Designing a minibinder against a bacterial ribosomal protein

The target is a bacterial ribosomal protein: MHVRVTKSEQQVSGLRQARVGSRKPHRNLVAWQIAMDLASSVYRVTAAFPKEEIYGLVSQMRRAAVSVSSNIAEGAADRTAQQFVNFLSNAIGSLNELDTQLELALRLCYLSQEDYNRLQSTVDECLAVAYGLKKSLRLKGLTSKGSLGGPKHA

The starting binder is: DFEEDFKEYFNSQDDEEKKKFKKHGARYAKAVKELAKEDGGDDDDDDDFESDEEYEDYYENLSDEEFYKKYMKSYKKGEKLIKRRAKAAQ

Predicted complex (target, then binder):
Amino acid sequence: MHVRVTKSEQQVSGLRQARVGSRKPHRNLVAWQIAMDLASSVYRVTAAFPKEEIYGLVSQMRRAAVSVSSNIAEGAADRTAQQFVNFLSNAIGSLNELDTQLELALRLCYLSQEDYNRLQSTVDECLAVAYGLKKSLRLKGLTSKGSLGGPKHA
Amino acid sequence: DFEEDFKEYFNSQDDEEKKKFKKHGARYAKAVKELAKEDGGDDDDDDDFESDEEYEDYYENLSDEEFYKKYMKSYKKGEKLIKRRAKAAQ
Repeated sequence: MHVRVTKSEQQVSGLRQARVGSRKPHRNLVAWQIAMDLASSVYRVTAAFPKEEIYGLVSQMRRAAVSVSSNIAEGAADRTAQQFVNFLSNAIGSLNELDTQLELALRLCYLSQEDYNRLQSTVDECLAVAYGLKKSLRLKGLTSKGSLGGPKHA
Repeated sequence: DFEEDFKEYFNSQDDEEKKKFKKHGARYAKAVKELAKEDGGDDDDDDDFESDEEYEDYYENLSDEEFYKKYMKSYKKGEKLIKRRAKAAQ
């Protein structure tokens, strides 16, 4: 079979890449897309935090936000269902840390109520999709004991 | 190391900035204590203050070394609270 190279892959800057075997499955995941938006928003709001928090909440919140998307991406990269579940658990843990960090930032008056509500809504949305994916993968594990069943992409 | 980076940063500030830092530290300690109480948390607090003004007055009168130790204790309590809540939510 011949190698497939699409025109769109070659249009970017004239640089090019062989695409055989190359894929980025996480980019199709809603959870990853939300996690990237969340990280961008966290970086934007924490840029306005007091300098006293550079090594405190700023560093903590940015680390947690990046951890969400990084874990989702790593889990999606040719992992077993159980490995993917483990990475999703780490991402959910980081989302739940952000939940409390956002509440602290609100109580400390570093965030407006409007920004707090928007960020918490994004955290909740990411959590819902990540839990749904995790549950789907676990049900696949249960069904594989008696018959085959595959998880659906989120 | 966070603890070393924080200490160097704090010690490099002039006296006016250190006072602002102590004020922020008081508010942080209060926020962590209040969240811990809402969760039914532990009773091991050294501070029994109810208002921002009481926390701020206490912290602003600490020496730099006393403030550093108190703030690091509050910060670690905050990290523990964040991790505990995250684990409970899973």

Every structure and every effect on binding described here is a computer prediction, not a measurement.

What do Y28M and A86N do to the starting design, our first incumbent? Binder Tyr28 grazes target Leu108, while binder Ala86 rests against target Asn96 and Glu97. The pair is computed to be strongly unfavorable and is dropped. The variant cannot be placed on the target with confidence. Asparagine may be too large for the space alanine occupies, though either substitution could be responsible.

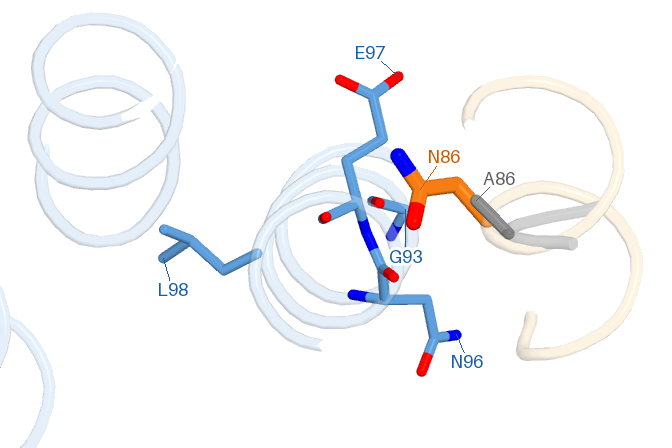
A86N, with the variant laid onto the earlier design's pose, shows the old side chain in gray, the new one in orange and target Gly93, Asn96, Glu97 and Leu98 in blue. In every panel, a dashed line is a polar contact in that particular model; a bond that most other predictions lack is treated as absent in the text.

How does the binder fare with V32Y and Y75L? Its Val32, in helix 2, lightly touches target Leu104, and its Tyr75, in helix 4, lies against target Gly56 and Gln60, hydrogen bonding to the latter. Predicted affinity decreases, so the incumbent stays. The new Tyr32 makes no more of the contact than valine does, and Leu75 only brushes its two target neighbors. Losing the reach and hydroxyl of Tyr75 is a plausible cost.

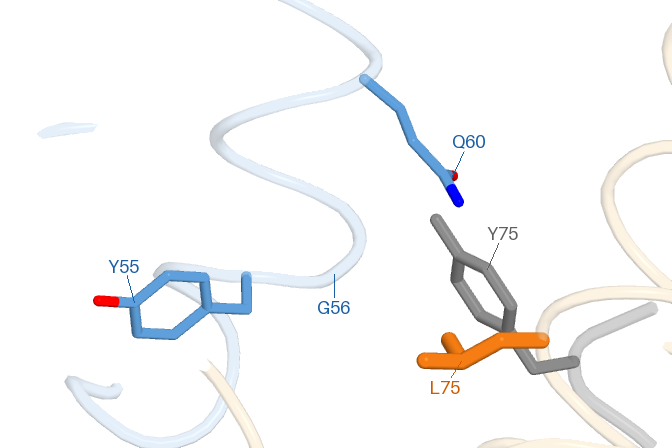
Y75L is shown with target Tyr55, Gly56 and Gln60.

What follows from L35M and E38R in helix 2? Binder Leu35 sits against target Glu103, Leu104 and Arg107, and binder Glu38 forms a salt bridge with that arginine while lying near the like-charged glutamate. The variant underperforms in silico and is set aside. Methionine keeps the same partners, while the new arginine pairs with target Glu103 and approaches target Arg107. The charge reversal thus still leaves both an attraction and a repulsion, and the contacts do not clearly explain the decline.

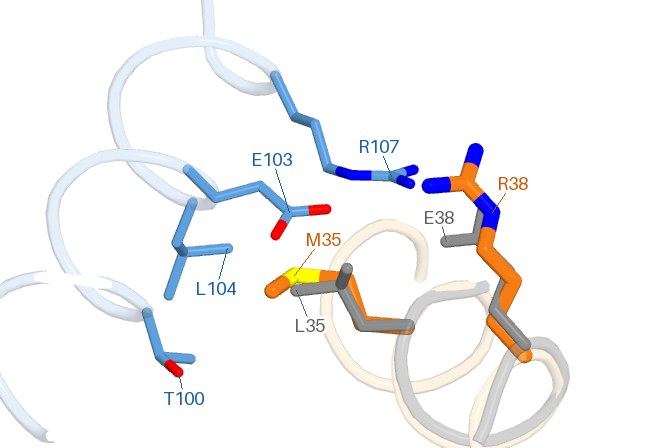
L35M and E38R appear beside target Thr100, Glu103, Leu104 and Arg107.

What happens with E79D and A86L in helix 4? Binder Glu79 hydrogen bonds to target Gln60, and binder Ala86 meets target Asn96 and Glu97. This round is predicted to be highly deleterious, and neither substitution is kept. No reliable bound arrangement emerges. The shorter aspartate might fall short of its partner, and leucine might crowd the target helix.

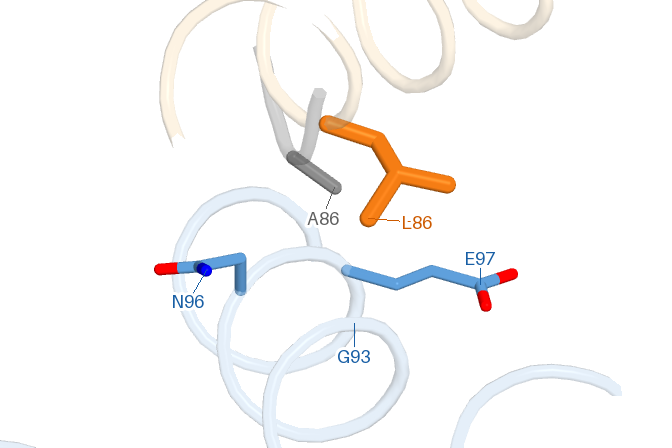
A86L is drawn with target Gly93, Asn96 and Glu97.

How do F21N and A86K compare with the incumbent? Binder Phe21 leans on target Glu52, and binder Ala86 lies against target Asn96 and the acidic Glu97. Predicted affinity decreases sharply, and the incumbent stands. Again the binding geometry is too uncertain to read. Lysine could in principle pair with glutamate, but its bulk may matter more here, and removing the aromatic ring may also hurt.

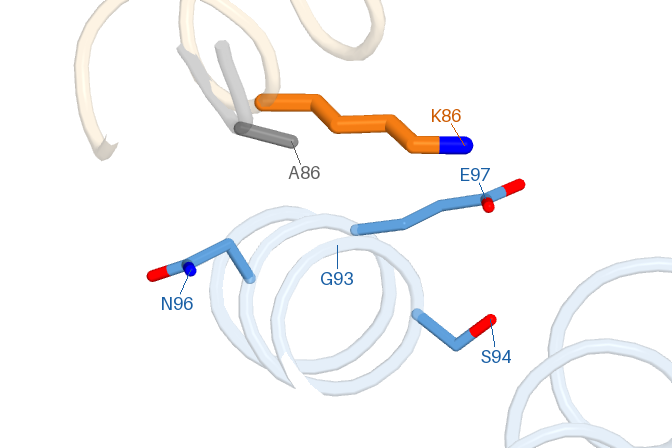
A86K is shown near target Gly93, Ser94, Asn96 and Glu97.

What is the effect of Y9M with E56D? Binder Tyr9, in helix 1, contacts target Tyr55 and hydrogen bonds to the backbone of target Lys51, whereas binder Glu56, in helix 3, has no lasting target contact. The combination is computed to be unfavorable and is discarded. Binder Met9 still meets target Tyr55, and binder Asp56 stays out of the interface. The likeliest cost is the backbone hydrogen bond, which disappears with the tyrosine hydroxyl.

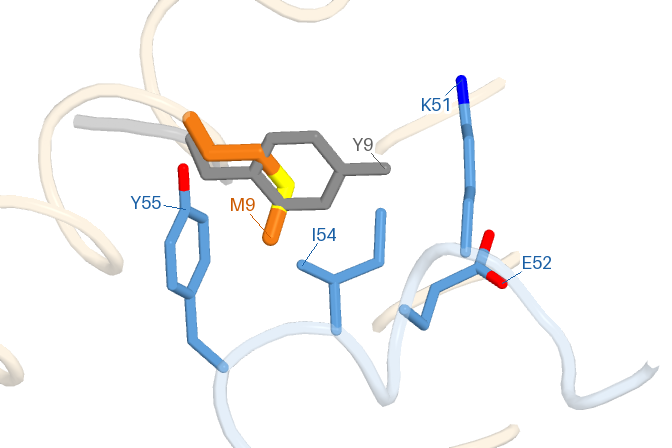
Y9M appears with target Lys51, Glu52, Ile54 and Tyr55.

Where do E17I and Q90L lead? Binder Glu17 makes a salt bridge with target Lys51 but sits near target Glu52, and binder Gln90 touches target Ile92 and hydrogen bonds to the backbone of target Ser89. The pair underperforms in silico, leaving the incumbent in place. Isoleucine just reaches target Glu52, and leucine retains the contact with target Ile92. Relieving the charge repulsion apparently does not repay the lost salt bridge and hydrogen bond.

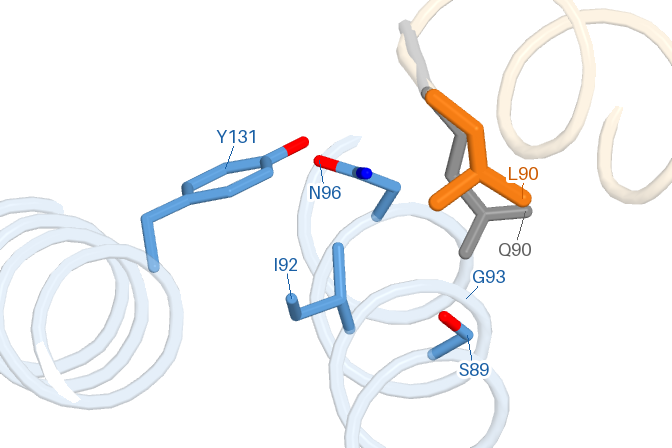
Q90L is drawn among target Ser89, Ile92, Gly93, Asn96 and Tyr131.

What comes of K20Y and Y28V in helix 2? Binder Lys20 and Tyr28 make only glancing contact with target Glu52 and Leu108, respectively. The substitutions are predicted to be strongly deleterious and are not retained. The new Tyr20 settles against target Glu52, while Val28 skims target Glu53, Leu108 and Tyr110. Elsewhere, binder His24 shifts from target Pro50 toward Glu53, and binder Ile82 loses target Leu104. The ring of Tyr28 may help position the binder's helices, but its direct contacts do not explain so large a drop.

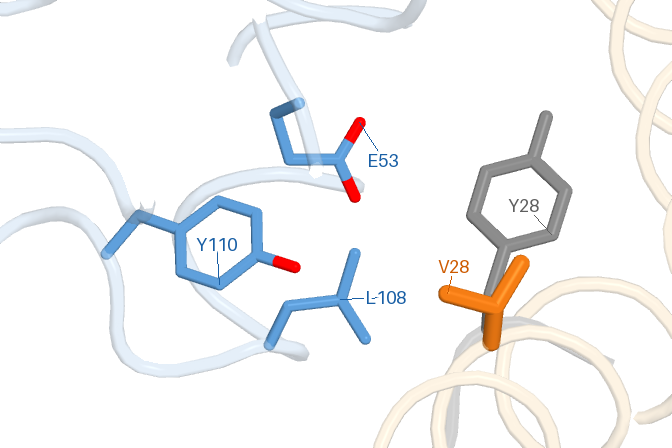
Y28V is shown with target Glu53, Leu108 and Tyr110.

How does the interface respond to A31G and I82M? Binder Ala31 nestles against target Leu108, and binder Ile82 fits among target Glu97, Thr100, Gln101 and Leu104. Predicted affinity decreases greatly, so both original residues stay. Glycine manages only a faint touch on target Leu104, and methionine keeps just target Thr100 and Gln101. Packing thins at both sites, and the flexibility of glycine may also weaken helix 2.

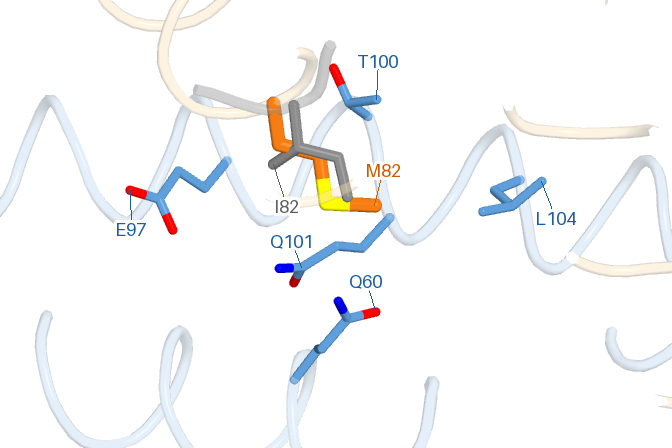
I82M appears with target Gln60, Glu97, Thr100, Gln101 and Leu104.

What does pairing H24V with L35M do? Binder His24 contacts target Pro50 and Glu52 and hydrogen bonds to target Tyr110, while binder Leu35 lies on target Glu103, Leu104 and Arg107. This variant outperforms the incumbent in silico and replaces it, so both substitutions carry forward. Valine gives up the hydrogen bond and rests against target Glu52 and Glu53, and methionine keeps the partners of leucine. A compact nonpolar residue may suit the carbon stems of those glutamates, or flexible methionine may fit more snugly. Neither substitution is tested alone.

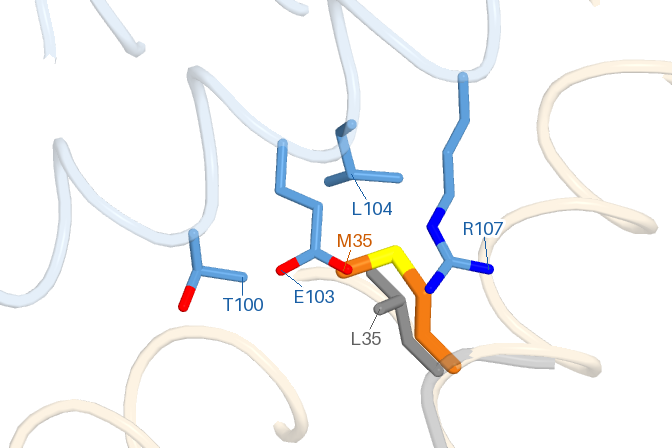
L35M is drawn beside target Thr100, Glu103, Leu104 and Arg107.

What if V24H restores the histidine alongside Y71R? Binder Val24 touches target Glu52 and Glu53, and binder Tyr71, in helix 4, scarcely reaches the latter. The round is predicted to be about neutral, and the incumbent is unchanged. Histidine regains its hydrogen bond to target Tyr110, and arginine forms a salt bridge with target Glu53. Meanwhile binder Tyr75 trades target Gln60 for Glu53, and binder Ala31 loses target Leu108. Gains and losses may cancel.

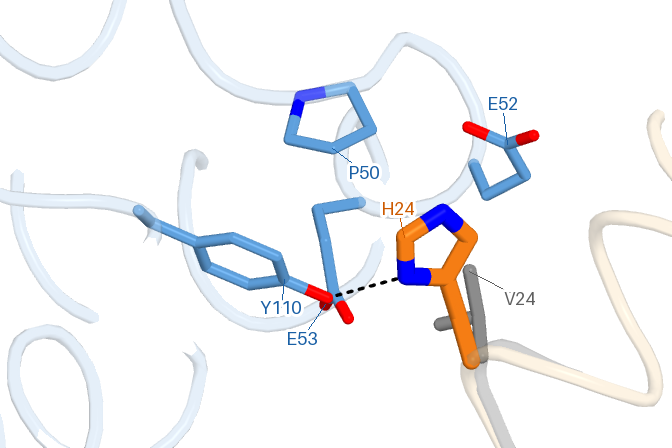
V24H is shown with target Pro50, Glu52, Glu53 and Tyr110.

How do Y75V and A86Q play out? In the incumbent, Tyr75 touches and hydrogen bonds to target Gln60, and Ala86 still abuts target Asn96 and Glu97. The result is computed to be highly unfavorable, and the pair is dropped. Valine hardly reaches target Gln60. The new glutamine contacts target Gly93 and Asn96 and hydrogen bonds to the glycine backbone, but binder Ile82 loses target Gln101 and binder Gln90 loses target Ile92. A larger residue at binder position 86 may pry helix 4 away, which would fit all the replacements tried there.

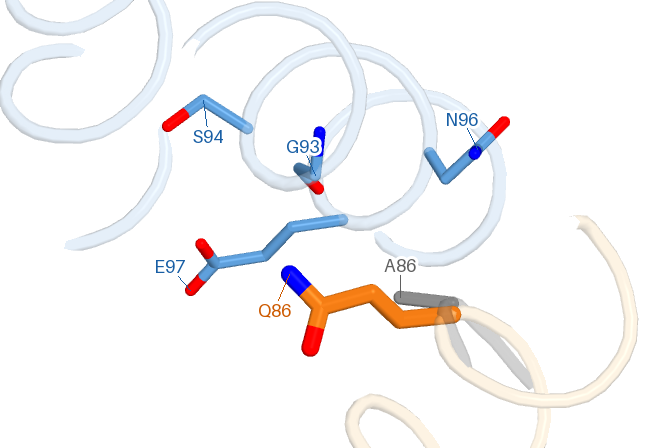
A86Q appears near target Gly93, Ser94, Asn96 and Glu97.

What do the leucines of Y71L and Q90L bring? Binder Tyr71 grazes target Glu53, and binder Gln90 engages target Ile92 and the backbone of target Ser89. Predicted affinity is essentially unchanged, and neither is adopted. Binder Leu71 has no steady partner, while Leu90 only brushes target Ile92, Asn96 and Tyr131. The binder also loses the links from its Glu17 to target Lys51 and from its Tyr75 to target Gln60. The contacts do not explain why these losses are tolerated.

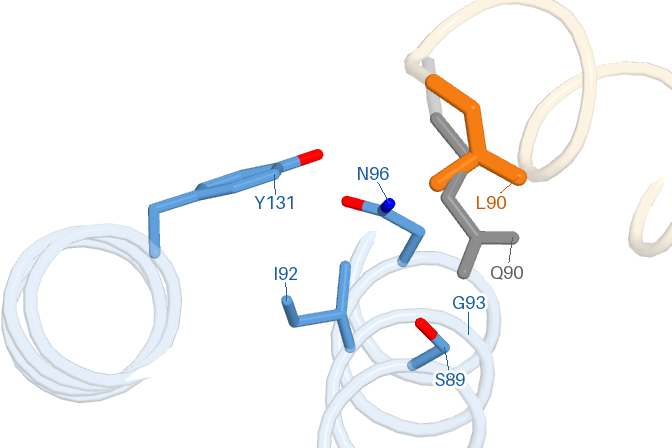
Q90L is shown with target Ser89, Ile92, Gly93, Asn96 and Tyr131.

What results from F2L and I82V? Binder Phe2 lies against target Tyr55, and binder Ile82 against target Glu97, Thr100 and Gln101. The variant roughly matches the incumbent in silico and does not replace it. Both smaller side chains keep the same partners, suggesting that these positions tolerate modest trimming.

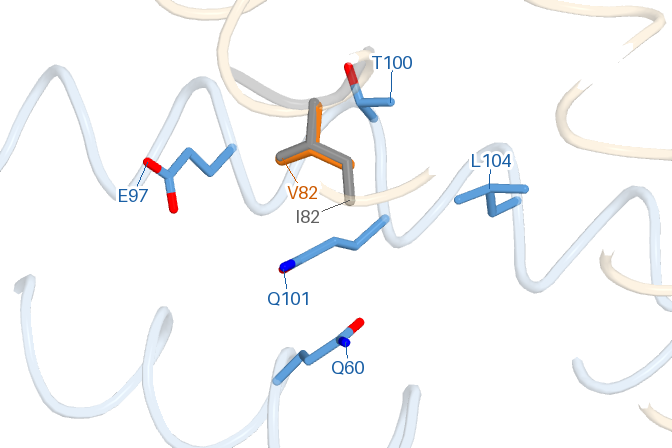
I82V is drawn with target Gln60, Glu97, Thr100, Gln101 and Leu104.

How does the binder do with F2D and Y71R? Its Phe2 rests on target Tyr55, and its Tyr71 makes marginal contact with target Glu53. Predicted affinity increases, and the variant becomes the incumbent. Binder Asp2 hydrogen bonds to target Ser59 and forms a salt bridge with target Arg63, while binder Phe6 takes up contact with target Tyr55. Binder Arg71 pairs with target Glu53, and binder Tyr75 leaves target Gln60 for Glu53 and Gly56. Complementary charges probably help. The neutral earlier round with Y71R hints that Asp2 matters, but that round also changes binder position 24, so the credit stays with the pair.

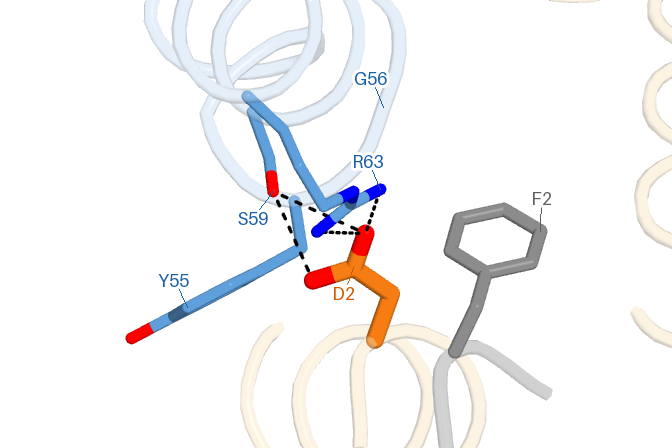
F2D appears beside target Tyr55, Gly56, Ser59 and Arg63.

The best design overall carries F2D, H24V, L35M and Y71R, has a confidently modelled interface and far outperforms the start in silico: DDEEDFKEYFNSQDDEEKKKFKKVGARYAKAVKEMAKEDGGDDDDDDDFESDEEYEDYYENLSDEEFYKKRMKSYKKGEKLIKRRAKAAQ

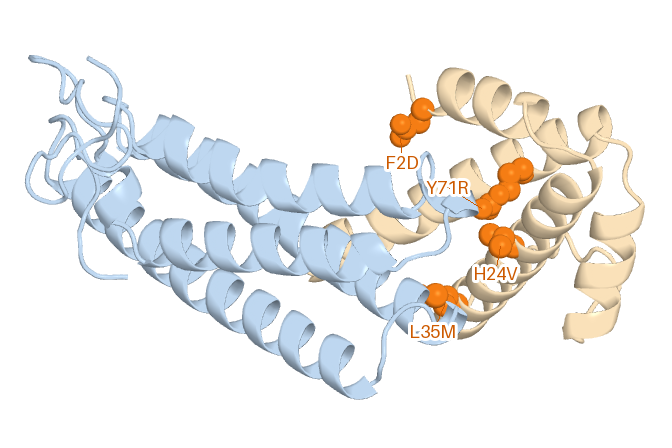
The whole final complex shows the target in pale blue, the binder in pale orange and the side chains that differ from the start as orange spheres.

Against this target, the predictions favor close packing supported by complementary charges. On binder helix 1, that means an acidic residue at position 2 facing target Ser59 and Arg63, with aromatic rings at 6 and 9 around target Tyr55. On helix 2, the favored design puts Phe21 and a compact Val24 against target Glu52, and Tyr28, Ala31, Val32 and Met35 over the nonpolar patch of target Leu104 and Leu108. Binder glutamates at 17 and 38 pair with target Lys51 and Arg107.

On helix 4, the predictions favor arginine at 71 and tyrosine at 75 near target Glu53, a branched isoleucine or valine at 82 against target Glu97, Thr100 and Gln101, and a small alanine at 86. Binder Lys83 and Arg85 add salt bridges to target Glu97 and Glu103. Because the substitutions come in pairs, each single-position preference is an inference. The most consistent warning is against enlarging binder Ala86, and the predictions also discourage replacing its Tyr28 or Tyr75 with smaller nonaromatic side chains.